# Interface mutations in a minibinder against a bacterial KTSC domain-containing protein

The target was a bacterial KTSC domain-containing protein.

Target sequence: MEFPRSSVIKSADYDPEARTLDVTFRTDRRYTYFGVPDHVFDALVTASSAGEYFNTHIRDHYESERH

Starting minibinder sequence: SKFAKKAKKLGVNLSKDGILYVEIFEEMFDYVLSEYKKAIKKGYISEKELKDFYKGAFKNFLKLINAPDDDLDMAAIDAESFFYNEMMKIMAAQ

Predicted starting complex, target first:
Amino acid sequence: MEFPRSSVIKSADYDPEARTLDVTFRTDRRYTYFGVPDHVFDALVTASSAGEYFNTHIRDHYESERH
Amino acid sequence: SKFAKKAKKLGVNLSKDGILYVEIFEEMFDYVLSEYKKAIKKGYISEKELKDFYKGAFKNFLKLINAPDDDLDMAAIDAESFFYNEMMKIMAAQ
């Protein structure tokens, strides 16, 4: 899923079976977030600001791994 | 200063000069915002111009604080969130 209006988030790929959210930043660095529910991914995609939603609801709410 | 305080909360150790530049930027930002509020109230500019103003301010702020590469993604997310929320307060007040 691409985020053309975000200056920070480039794209995100969600795997509903693994419940993993892979977020790619404009720096091309990739982070994986674990245990992410479907409705959180849906909210990120529909948010007025993906960056604000990510900062408030995802960043510090799920375990993560930087690649 | 709101901008200098935010920069410190992001964990960036700014020099005295870096803090001064952020404070000067904030003064210029506040002046231009005051003019934008007047113009929006009178119908001379739209919310699009306000959104572009805040996006430019976010990008300039991020350049001024010069966050380390290891922290850049998270600092950028936090800074974008900060400026978005400030903009939404202004839009709600109009």

Every structure and binding effect described here was predicted by computation rather than measured.

## The central face of helix 4

In round 1, predicted binding deteriorated sharply after the mutation A76R. The binder's A76, in helix 4, had rested against target V8, whereas the variant could not be placed reliably on the target. A long, charged side chain probably did not fit where a methyl group had met a hydrophobic surface.

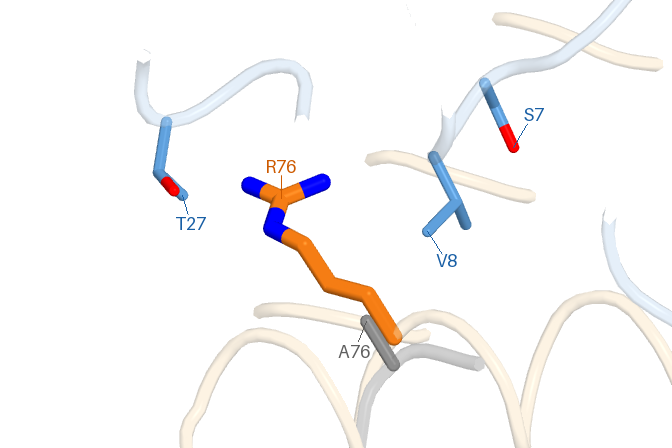
A76R beside target S7, V8 and T27, with the old side chain in gray, the new one in orange and target residues in blue. Each close-up shows one of several predicted models, with close polar atoms joined by dashes; the text follows the consensus of the predictions, so the two can differ.

In the D73Y variant of round 2, predicted recognition of the target was much poorer. The binder's D73 had lain against target F25, hydrogen-bonded to T27 and Y31, and formed a salt bridge with R29. No dependable binding mode emerged with tyrosine, suggesting that a bulky, neutral ring could not replace the carboxylate in this polar network.

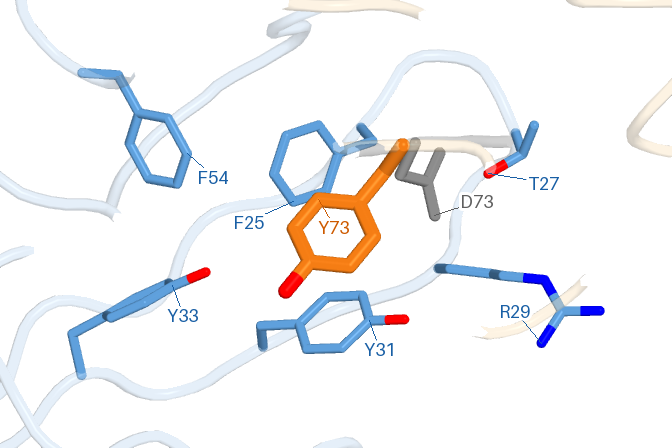
D73Y among target F25, T27, R29 and Y31.

Introducing S81K in round 3 increased the binder's predicted affinity, and the variant replaced the starting design as the incumbent, the best design so far. Both side chains touched target E52 and N55, but lysine hydrogen-bonded to target T56 where serine had bonded to N55. Elsewhere, binder D17 and L20 engaged the target's R26, T27 and R29 region, while binder F58, D69 and D70 lost contacts. The benefit may have come from this wider adjustment, or from a positive charge near target E52.

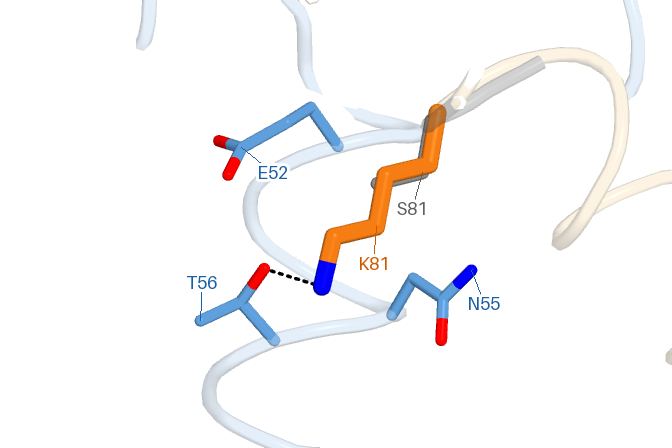
S81K with target E52, N55 and T56.

Owing to I77V, the modelled complex strengthened in round 4, and this mutation was carried forward alongside S81K. Isoleucine had occupied a largely hydrophobic patch formed by target V8, I9, F25, G51, F54 and N55. Valine no longer reached I9 or F25 but kept the rest, including a backbone hydrogen bond to target N55. The smaller branched side chain may have let the helix settle more comfortably.

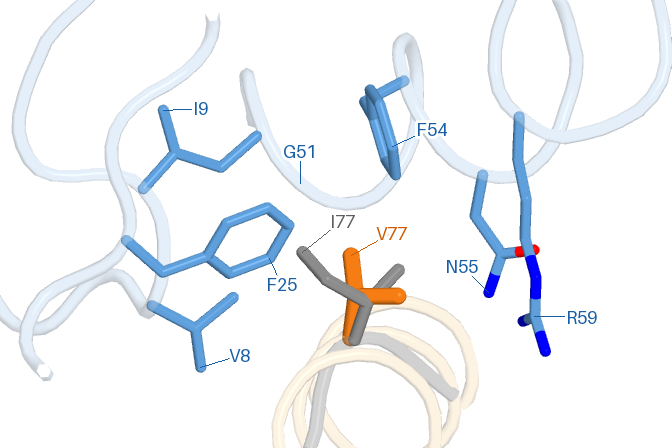
I77V against target V8, I9, F25, G51, F54 and N55.

## Helix 2 and the C-terminal half of helix 4

Round 5 combined I24R and E27R in helix 2 with M91I in helix 4, and predicted binding was far weaker than the incumbent's. Binder I24 had touched target R26, so the new arginine brought like charges together. Binder position 27 also lost its hydrogen bond to target S6, and position 91 its contact with target M1. Repulsion was a plausible cause, although no single mutation could be blamed.

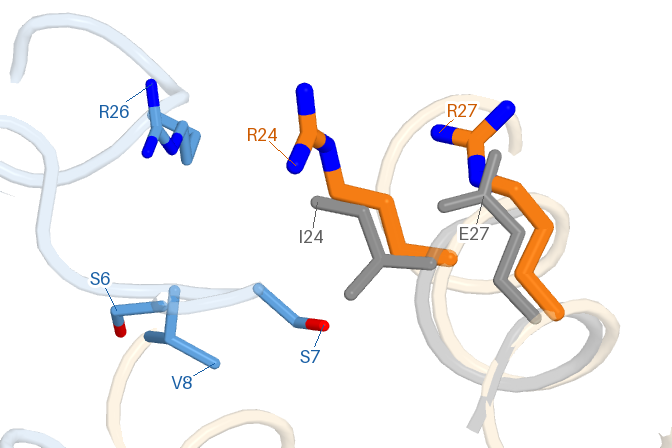
I24R and E27R near target S6, S7, V8 and R26.

After K81Q in round 6, computed binding deteriorated greatly. Glutamine hydrogen-bonded to target N55 and T56 but lacked the packing that lysine had made against target E52 and N55. Binder V77 also lost its backbone bond to target N55. The added side-chain hydrogen bond apparently did not compensate for the altered seating of the helix.

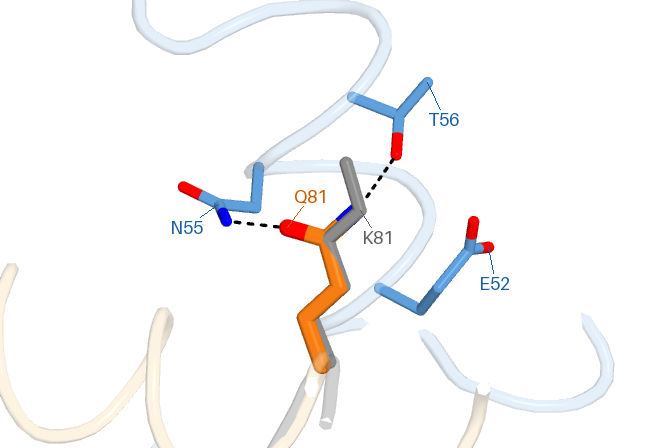
K81Q beside target E52, N55 and T56.

In the E80K variant of round 7, recognition was predicted to be far poorer. The incumbent's E80 had hydrogen-bonded to target S7 and S49 and to the backbone of target V8 and G51, while lysine only grazed target S6 and S49. Hydroxyls and backbone amides can donate hydrogen bonds to a carboxylate, so the site probably suited an acid much better than an amine.

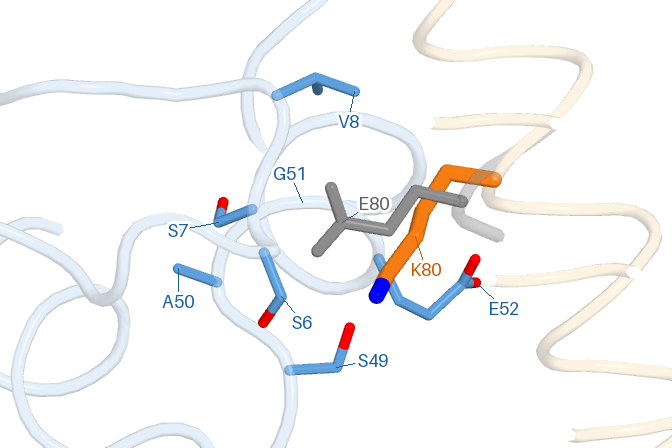
E80K near target S6, S7, V8, S49 and G51.

Introducing V77I, E80Y and F83A together in round 8 greatly decreased the expected affinity, and no convincing arrangement of the complex was found. The mutations reversed the favorable change at binder position 77, removed the carboxylate at 80 and trimmed a ring that had only brushed target F3. The first two seemed likelier causes, but their effects were not separated.

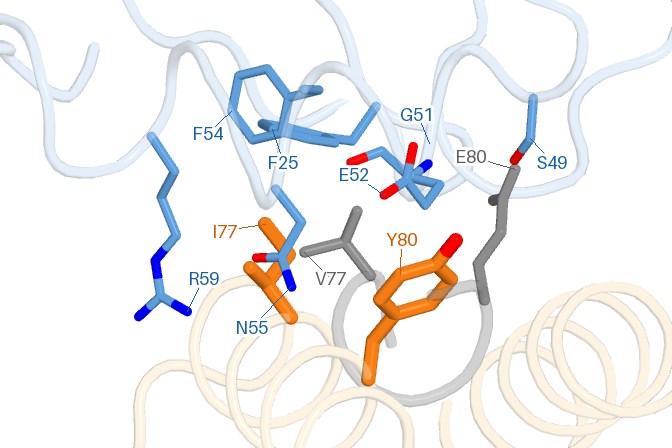
V77I and E80Y with target F25, S49, G51, F54 and N55.

With Y84L in round 9, the modelled complex weakened markedly. Binder Y84 had lain against target F3, S49 and E52 and hydrogen-bonded to S48, whereas leucine retained only F3 and E52. Binder V77 and D78 also lost their bonds to target N55. The reach and hydroxyl of tyrosine probably helped anchor this end of the helix to the target loop.

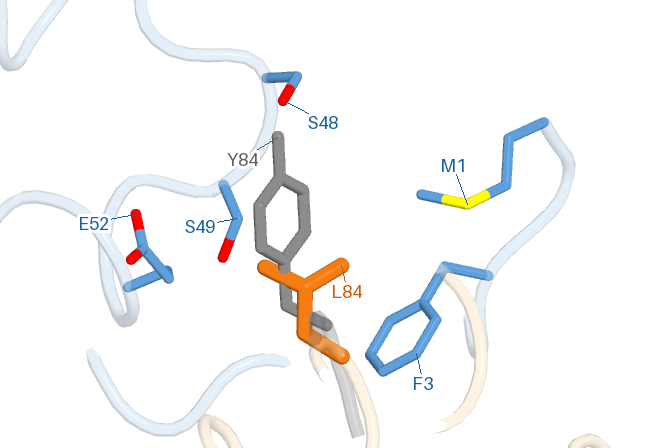
Y84L beside target F3, S48, S49 and E52.

Round 10 combined L20F, M28Y and Y84L, giving far weaker predicted binding than the incumbent. In helix 2, L20 had contacted target R26 and T27, while M28 had scarcely reached target S6 and S7. The variant had no reliable placement. Because Y84L alone had been very unfavorable, the result said little about the two new aromatic residues.

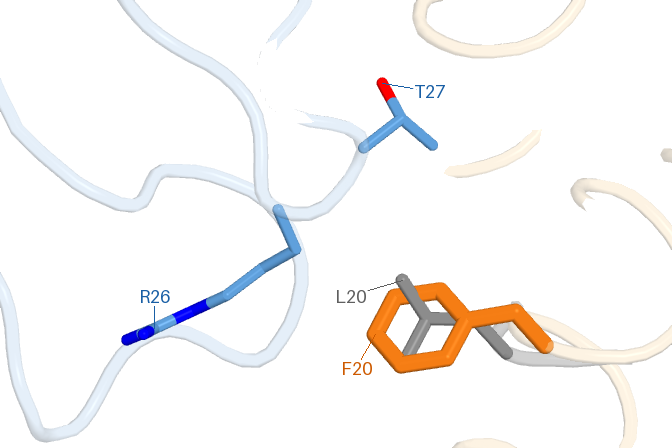
L20F next to target R26 and T27.

Predicted binding after L20Y alone, in round 11, deteriorated severely. Tyrosine kept the contact with target R26 and reached the backbone of target S7 with a hydrogen bond, but left T27. Meanwhile, binder E80 lost its packing against target S7 and its bond to the V8 backbone. The larger ring may have gained its own bond at the expense of that neighboring network.

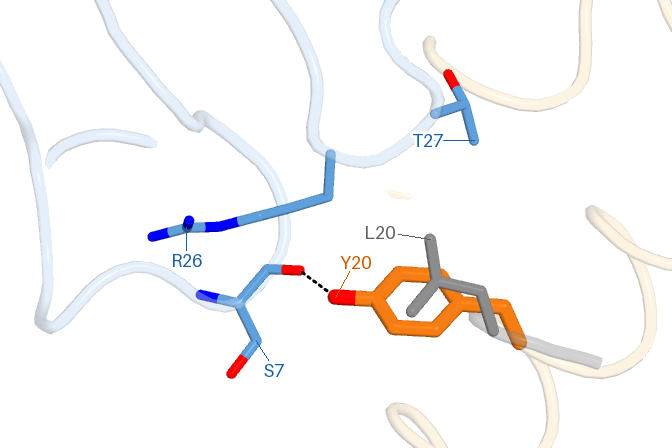
L20Y with target S7, R26 and T27.

## Contacts with the target's strands and adjoining loops

In the M74Y variant of round 12, predicted recognition was intact but about the same, so the incumbent was retained. Like methionine, tyrosine at this helix 4 position nestled against target F25, Y31, F54 and R59. It added a hydrogen bond to target Y33 and a backbone bond to R59. The packing shared by both residues in this aromatic patch seemed to matter more than the extra bonds.

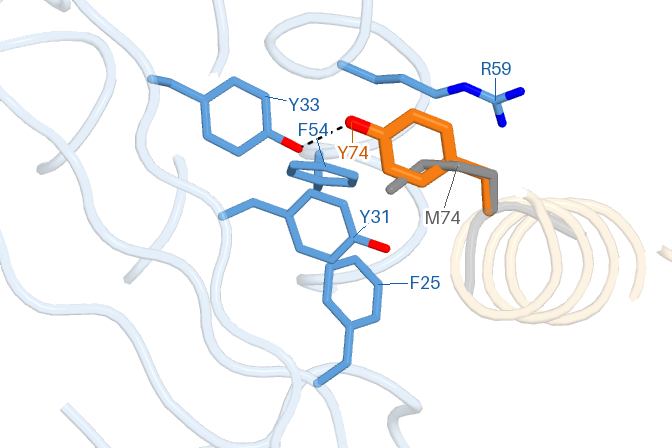
M74Y among target F25, Y31, Y33, F54 and R59.

Introducing D17F, L72F and E80D in round 13 decreased the computed affinity substantially. Phenylalanine at binder position 17 lay against target T27 and R29 but could not preserve the salt bridge to R29, while position 72 remained marginal to the interface. The shorter D80 gave up the hydrogen bonds of glutamate and simply rested on target V8. Either loss of polar contacts could have contributed.

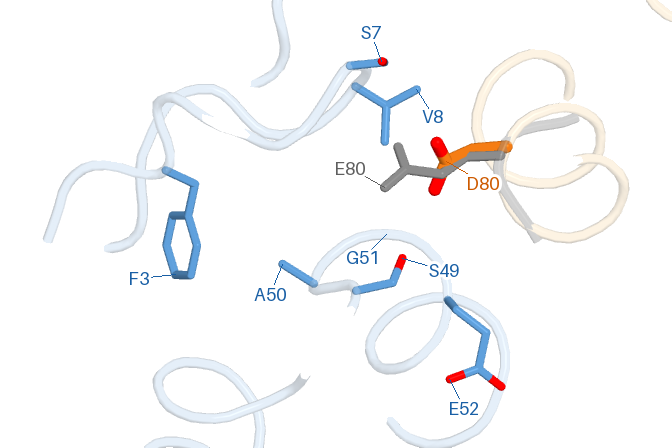
E80D near target F3, S7, V8, S49 and G51.

Owing to the combination of D69E, E80D and K81S, the modelled complex strengthened in round 14, and all three mutations entered the incumbent. Binder loop residue 69 switched its salt bridge from target R66 to R29, the restored S81 hydrogen-bonded to target E52 and N55, and V77 regained contact with target F25. Binder D80 again touched only target V8.

The hydrogen bonds of E80 were therefore dispensable in this setting, which cast some suspicion on D17F or L72F in the preceding round. Serine at 81 had earlier fared worse than lysine, so either its value depended on its neighbors or the other mutations outweighed its cost. The gain could be credited only to the combination.

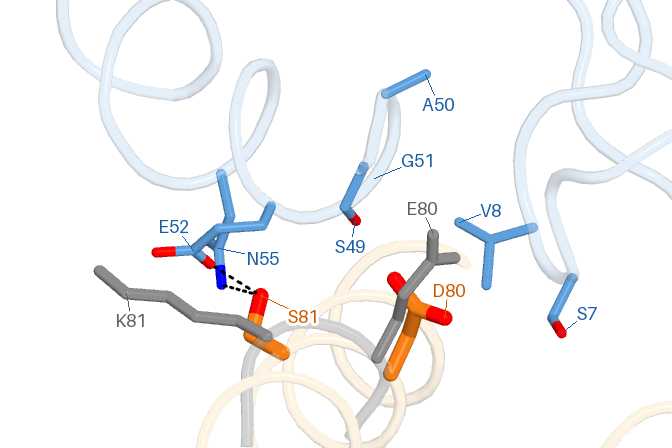
E80D and K81S with target S7, V8, S49, E52 and N55.

In round 15, D17E was about equivalent to the incumbent in predicted binding and was not carried forward. Glutamate in this helix 2 position stayed against target T27 but lost the salt bridge to target R29. That bridge thus appeared inessential, at least when binder E69 and D73 also paired with the same arginine.

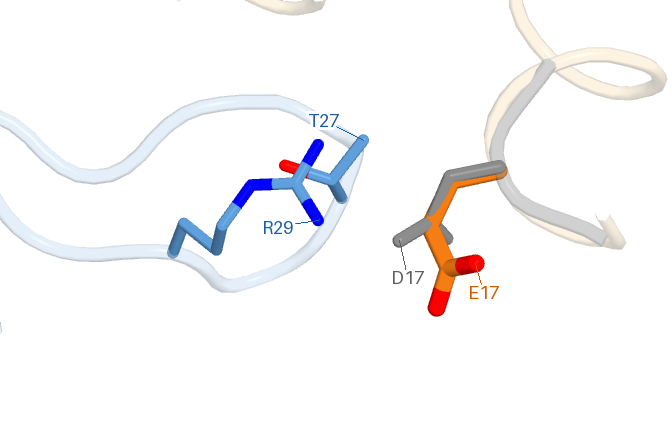
D17E beside target T27 and R29.

After D73F in round 16, predicted binding deteriorated drastically, and the binder's position on the target became uncertain. Phenylalanine could supply neither the hydrogen bonds of D73 to target T27 and Y31 nor its salt bridge to R29. Together with D73Y, this suggested that the site called for a compact acid despite its aromatic surroundings.

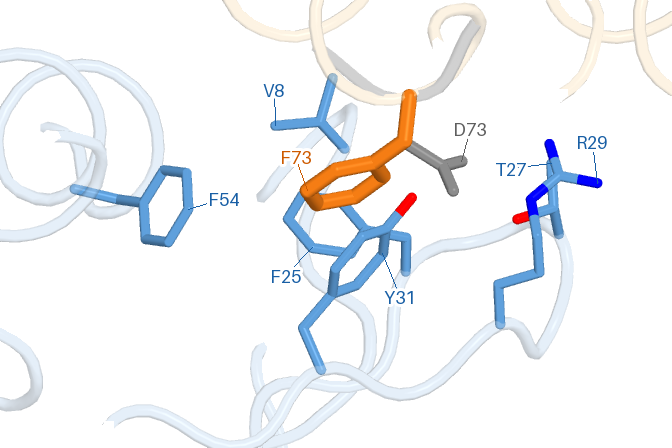
D73F, with the variant superimposed on the earlier design's pose, among target F25, T27, R29 and Y31.

In the M28L variant of round 17, predicted recognition was essentially unchanged, and the incumbent stood. Both residues made only glancing contact from helix 2 to target S7, consistent with a conservative hydrophobic exchange at the rim of the interface.

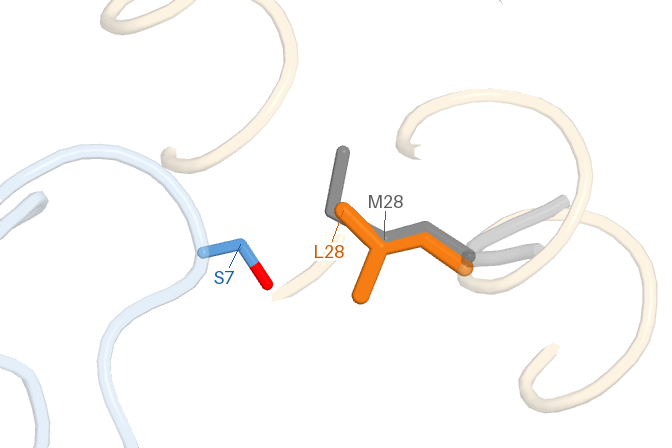
M28L near target S7.

## The interface as a whole

The best design was that of round 14, which differed from the start by D69E, I77V and E80D. It was predicted to bind far better than the starting design, and its interface was modelled with confidence.

Final sequence: SKFAKKAKKLGVNLSKDGILYVEIFEEMFDYVLSEYKKAIKKGYISEKELKDFYKGAFKNFLKLINAPEDDLDMAAVDADSFFYNEMMKIMAAQ

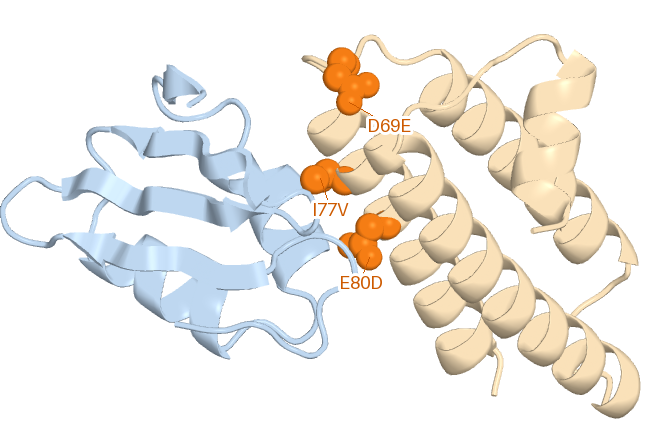
The final complex, with the target in pale blue, the binder in pale orange and side chains that differ from the start as orange spheres.

The predictions favored an interface carried by binder helix 4. At its center, they preferred aspartate at 73 for target T27, R29 and Y31, a small residue at 76, and valine over isoleucine at 77 against target V8, F25 and F54. Either methionine or tyrosine at 74 covered the target's aromatic patch, while tyrosine at 84 reached the target's S48 and S49 loop. Binder acids E69 and D78 paired with target R29 and R59, respectively, although neither was tested alone.

Binder positions 80 and 81 were best considered together: glutamate with lysine did well, and aspartate with serine did better when accompanied by E69. On helix 2, the predictions favored leucine at 20 and tolerated either acid at 17 and either methionine or leucine at 28. They argued against aromatic rings at 73 or 20, arginine at 76, lysine at 80, glutamine at 81 beside E80, and leucine at 84, and more tentatively against a positive charge facing target R26.